# Designing a minibinder for a CdvA-like coiled-coil protein

The target is an archaeal CdvA-like coiled-coil domain-containing protein.

Target sequence: MHLTFHSVPSTMSELGIEKVVVELNGFRQRTAMIKEEMSKVSRALNERAQQLNDLVNKSLSQLRDQLGGTTLSGFLALQGRYQSGEMTDQDYNAQKDYYKGEMANMIRKLDESKKLMMIMAQLDSRPPGAAQMPPGQQRPQQSQQ

Starting binder: MTRRQRLILAIFRAGINLLRVGIGMIDADPDERAPVQRKLDRAEANLRRATRRLRRYLNGDDDDDDDDD

Every structure and effect described here rests on computational prediction, not measurement.

## The helix 1 face and helix 2 surface

Q: Binder Ile8 touches target Met117, and binder Ile16 touches target Leu110 and Asp111. Is the predicted effect of I8F/I16V on affinity positive, negative, or null?

A: Negative, so the starting design remains the parent. The variant cannot be placed reliably on the target, leaving no contacts to show which substitution is responsible.

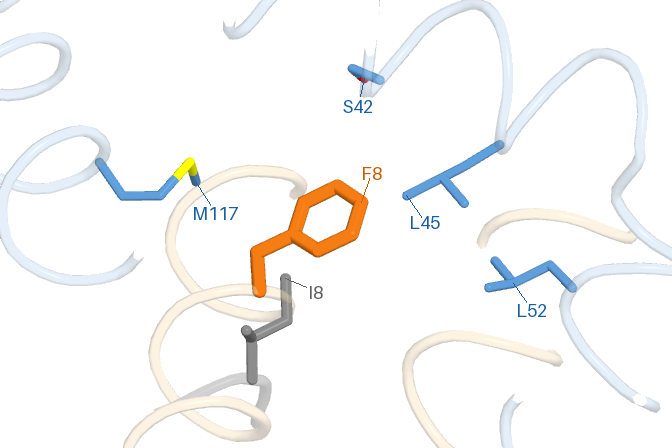
I8F near target Leu52 and Met117, with the old side chain gray, the new one orange and target residues blue. In every panel, a dashed line is a polar contact in that particular model; some don't hold up in repeat predictions, and the text doesn't count them.

Q: Binder Asp31 and Arg55, on helix 2, make no lasting target contact. Would you estimate that D31E/R55D strengthens, weakens or preserves binding?

A: Strengthens, by this estimate, and the variant becomes the parent. Neither new residue engages the target steadily, but the binder shifts: its Met1, Phe12 and Leu19 gain contacts with target Ala121, Val56 and Met103, respectively. The benefit may be indirect.

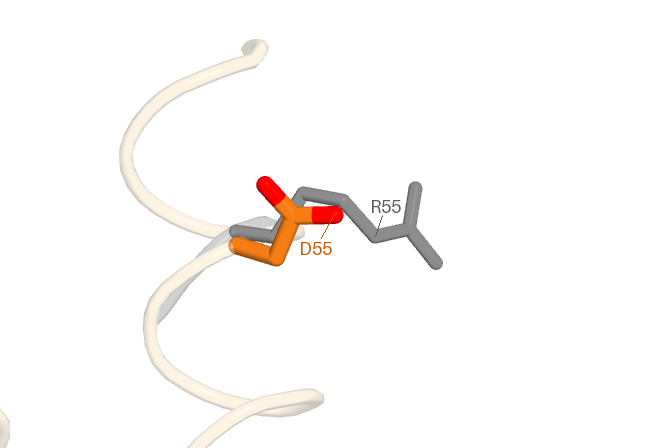
R55D, with the old binder laid onto the new pose and no target residue close enough to draw.

Q: Binder Ile26, on helix 1, lies against target Phe75, Lys96, Tyr99, Lys100 and Met103, while Leu58 on binder helix 2 grazes target Gln50 and Asn53. What does I26V/L58F do to predicted affinity?

A: Nothing meaningful; the parent stays. Val26 loses target Tyr99 and Met103, and Phe58 finds no steady partner, suggesting that isoleucine's extra reach matters little.

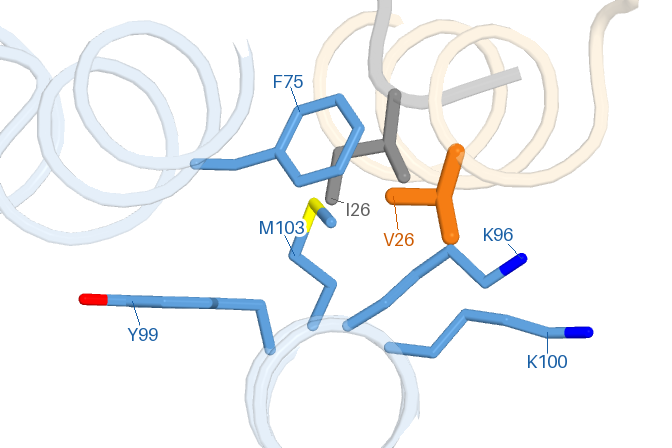
I26V among target Phe75, Lys96, Tyr99, Lys100 and Met103.

Q: Binder Phe12, on helix 1, nestles among target Leu52, Val56, Leu110, Ser113, Lys114 and Met117, whereas binder Leu58 is peripheral. Up, down, or flat: modelled binding after F12A/L58F?

A: Down. Ala12 retains only target Lys114, and Phe58 brushes target Asn57. Since L58F also appears in the preceding neutral variant, the likelier cause is losing the ring that fills a largely hydrophobic pocket.

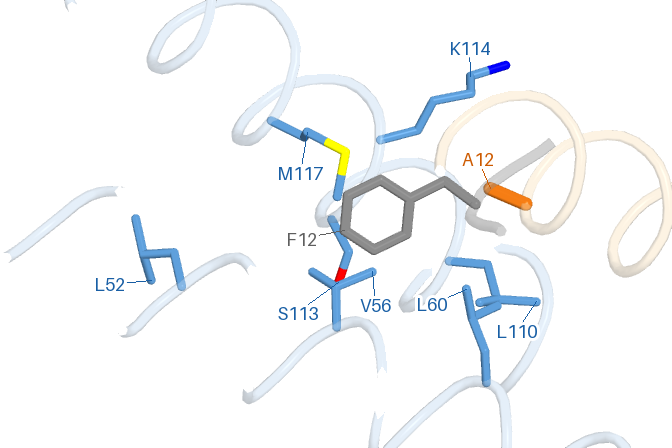
F12A with target residues including Val56, Leu110, Lys114 and Met117.

Q: On binder helix 1, Ile16 meets target Leu110 and Asp111, and Leu19 meets target Leu63, Met103, Met106 and Ile107. Is the computed effect of I16K/L19I on affinity positive, negative, or null?

A: Negative. Lys16 forms a salt bridge with target Asp111 but leaves Leu110, while Ile19 keeps the same partners. A hydrogen bond from binder Gln5 to target Asp124 also disappears. The charge pair may not repay the lost packing, though isoleucine's different branching could contribute.

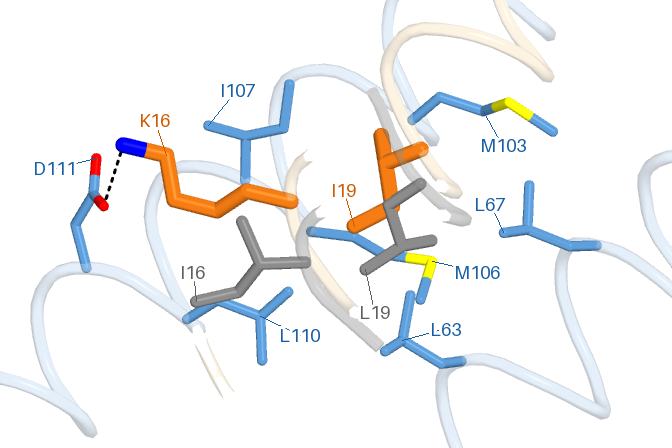
I16K/L19I beside target Met103, Met106, Ile107, Leu110 and Asp111.

## Helix 2 and the region near the connecting loop

Q: Binder Asp29, in the loop, has no steady partner, and Leu47 on binder helix 2 touches target Leu60. Is D29G/L47H expected to strengthen, weaken or preserve binding?

A: Strengthen, by this estimate, and both substitutions carry forward. His47 contacts target Leu67, while Gly29 stays unengaged. Binder Ile8 gains target Val56 and Leu60, and binder Arg13 gains target Lys114. Helix 1 may seat better, though neither substitution can be credited alone.

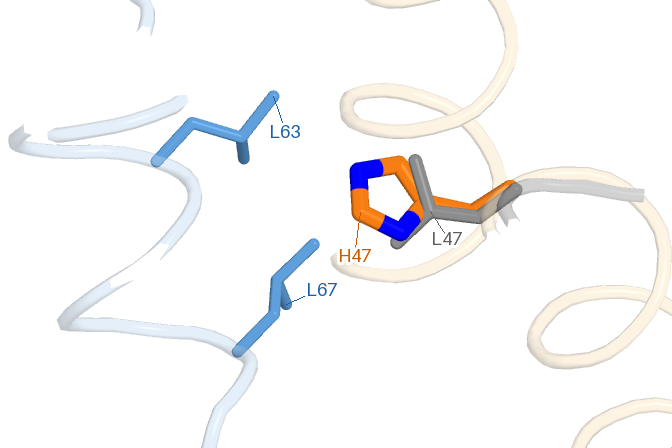
L47H near target Leu63 and Leu67, with the old binder laid onto the new pose.

Q: On binder helix 2, Asn46 makes no lasting contact and Leu54 just reaches target Leu60. What does N46D/L54F do to modelled affinity?

A: It holds steady, and the parent is kept. Phe54 rests against target Leu60 and Asp46 remains free, but binder Arg13 loses its packing with target Lys114. Gain and loss may cancel.

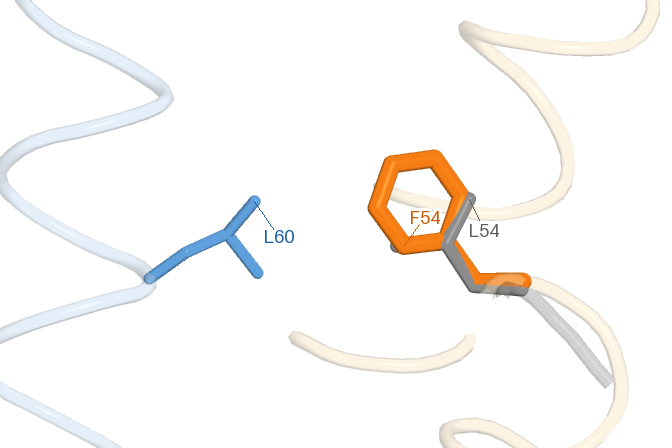
L54F beside target Leu60.

Q: Binder Ile26 contacts target Phe75, Lys96, Tyr99, Lys100 and Met103, and binder His47 contacts target Leu67. Up, down, or flat: predicted binding after I26Q/H47Y?

A: Up, making this the parent. Gln26 lies against target Phe75 and hydrogen-bonds to its backbone and to target Tyr92. Tyr47 spans target Leu63 and Leu67, while binder Leu18 and Leu40 gain target Leu72 and Leu76, respectively. Polar anchoring and broader hydrophobic coverage could both help.

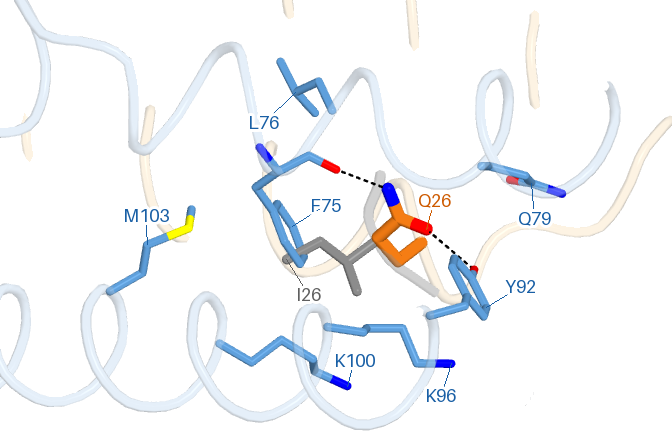
I26Q with target residues including Phe75, Tyr92, Lys96 and Lys100.

## The target's leucine patch and polar edges

Q: Binder Leu18, on helix 1, touches target Leu67 and Leu72, and Arg33 on binder helix 2 skims target Gln79. Is the predicted effect of L18K/R33M on affinity positive, negative, or null?

A: Negative. Lys18 keeps both partners and even hydrogen-bonds to the backbone of target Leu67, while Met33 stays marginal. However, binder Ile8 loses target Leu60, and binder Phe12 loses target Met117. Placing a charge among leucines probably costs more than the bond returns.

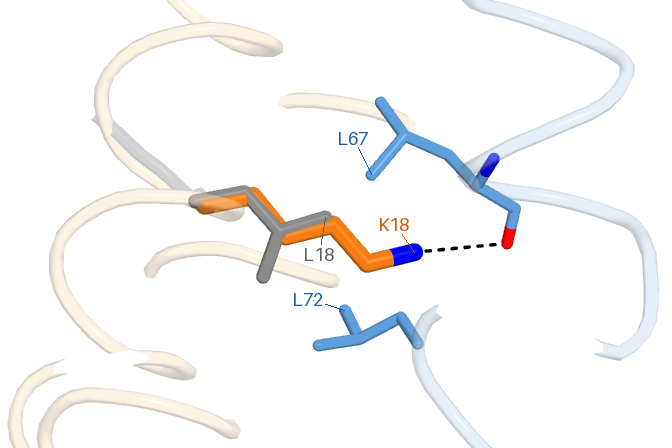
L18K beside target Leu67 and Leu72.

Q: Binder Arg4, on helix 1, hydrogen-bonds to target Asn53 and Asn57, and Leu40 on binder helix 2 touches target Leu76. Would you estimate that R4Y/L40Q strengthens, weakens or preserves binding?

A: Preserves it, by this estimate, so neither is adopted. The binder shifts, Tyr4 leans on target Asn57, and Gln40 hydrogen-bonds to target Gln79. Binder Gln5 takes over bonding to both asparagines, which may help offset packing lost at binder Met1, Ile8 and Leu9.

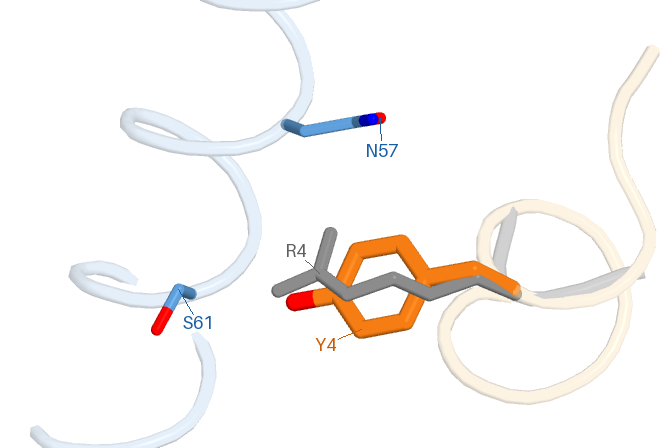
R4Y near target Asn57 and Ser61, with the old binder laid onto the new pose.

## The middle of helix 1

Q: Binder Phe12 now contacts target Val56, Ser59, Leu60, Leu110, Ser113 and Met117. Binder Arg20 touches target Ile107 and forms a salt bridge with Asp111. What does F12T/R20Y do to computed affinity?

A: Lowers it. In a shifted pose, Thr12 meets target Leu63, Leu67 and Leu110, and Tyr20 meets target Met103. Like alanine, threonine is probably too small for the pocket, although the lost salt bridge may also matter.

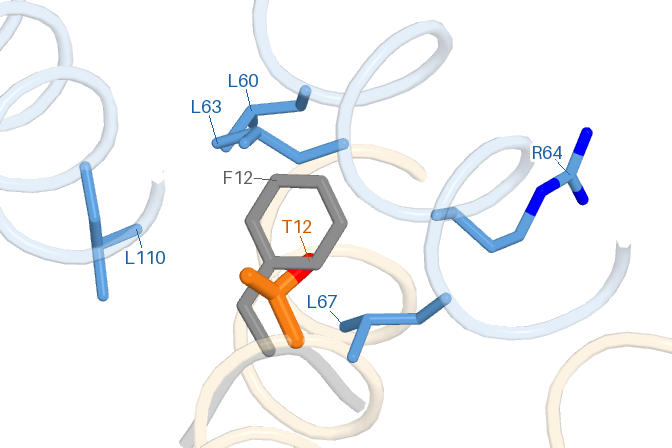
F12T near target Leu60, Leu63, Leu67 and Leu110, with the old binder laid onto the new pose.

Q: Binder Ile16 rests on target Leu110, and binder Leu18 on target Leu67 and Leu72. Up, down, or flat: expected binding after I16L/L18K?

A: Down sharply. Leu16 reaches target Ile107, Leu110 and Asp111, while Lys18 keeps only target Leu72. Lysine again seems ill suited to the leucine patch, but the contacts do not explain so large a drop, and side-chain shape at binder position 16 may contribute.

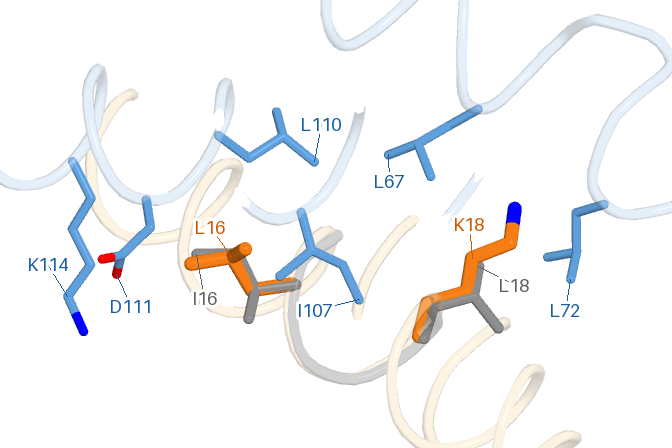
I16L/L18K with target Leu67, Leu72, Ile107, Leu110 and Asp111.

Q: The binder's N-terminal Met1 touches target Met117 and Ala121, and its Leu19 sits among target Leu67, Met103, Met106 and Ile107. Is the modelled effect of M1W/L19R on affinity positive, negative, or null?

A: Strongly negative. No dependable bound arrangement emerges. Forcing charged arginine into a hydrophobic site is a plausible cause, but the bulky tryptophan cannot be ruled out.

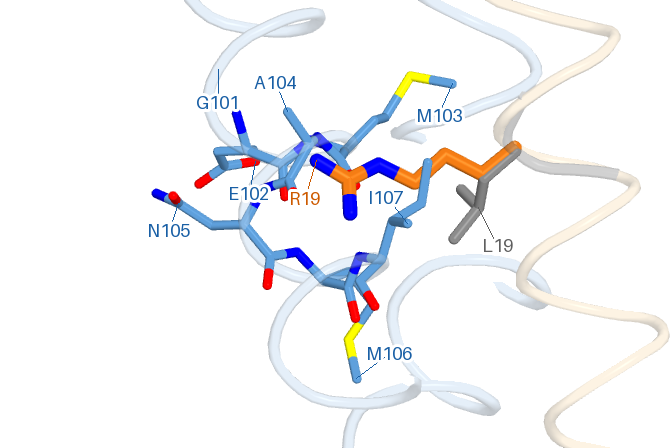
L19R near target Met103, Met106 and Ile107, with the variant laid onto the parent's pose.

Q: Binder Leu19 occupies that same site, and binder Tyr47 covers target Leu63 and Leu67. Is L19M/Y47V expected to strengthen, weaken or preserve binding?

A: Weaken it greatly, by this estimate. Met19 trades target Leu67 for Gln66, Val47 loses target Leu63, and binder Ile8 loses target Leu60. Poorer coverage of these leucines may explain the loss, even though both new residues are hydrophobic.

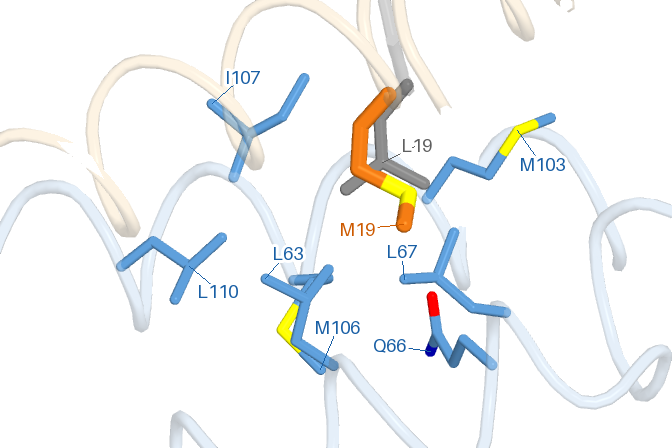
L19M among target Gln66, Leu67, Met103, Met106 and Ile107.

## The flanks of the interface

Q: Binder Leu18 contacts target Leu67 and Leu72, and Thr51 on binder helix 2 grazes target Arg64. What does L18V/T51F do to predicted affinity?

A: Nothing meaningful; the parent stays. Val18 loses target Leu72, while Phe51 settles against target Leu60 and Arg64. Either a smaller nonpolar residue suffices at binder position 18, or the added ring compensates.

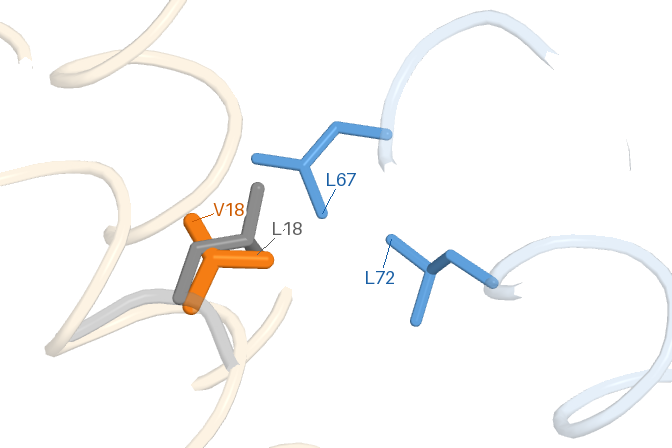
L18V beside target Leu67 and Leu72.

Q: Binder Arg13, on helix 1, lies near the similarly charged target Lys114, and binder Arg33 brushes target Gln79. Up, down, or flat: computed binding after R13E/R33D?

A: Flat, so neither substitution is kept. Glu13 forms a salt bridge with target Lys114, and Asp33 has no steady partner. Water may screen this charge pair enough to make it worth little.

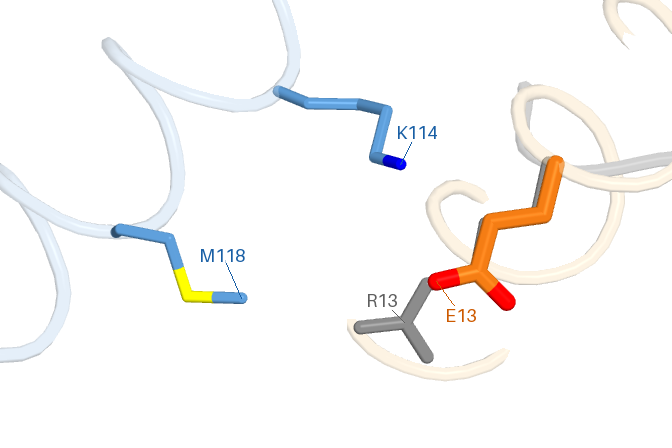
R13E near target Lys114 and Met118.

## What the target wants from a binder

The best design carries I26Q/D29G/D31E/L47Y/R55D. It is predicted to bind far better than the start, with a confidently modelled interface.

Final binder: MTRRQRLILAIFRAGINLLRVGIGMQDAGPEERAPVQRKLDRAEANYRRATRRLDRYLNGDDDDDDDDD

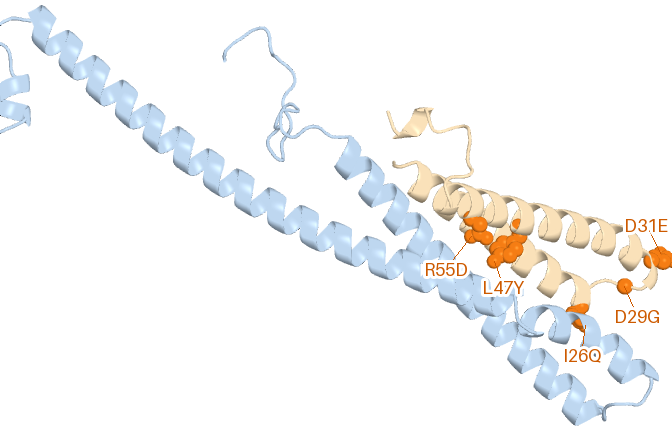
The whole final complex, with the target pale blue, the binder pale orange and side chains that differ from the start as orange spheres.

The predictions favor a hydrophobic stripe on binder helix 1: a large aromatic at Phe12, supported by aliphatic Ile8, Ile16, Leu18 and Leu19. Shape appears to matter, since every variant altering position 16 or 19 fares worse, even with conservative replacements. Substitutions come in pairs, however, so each positional preference is an inference.

Around that stripe, the favored binder has Tyr47 covering target Leu63 and Leu67, and Gln26 hydrogen-bonding to target Tyr92 and the Phe75 backbone. Binder Arg20, Asp27 and Asp55 form salt bridges with target Asp111, Lys100 and Arg64, respectively.

The predictions disfavor small residues at binder position 12 and positive charges at 16, 18 or 19. Extra rings or salt bridges on the flanks do not by themselves ensure better predicted binding.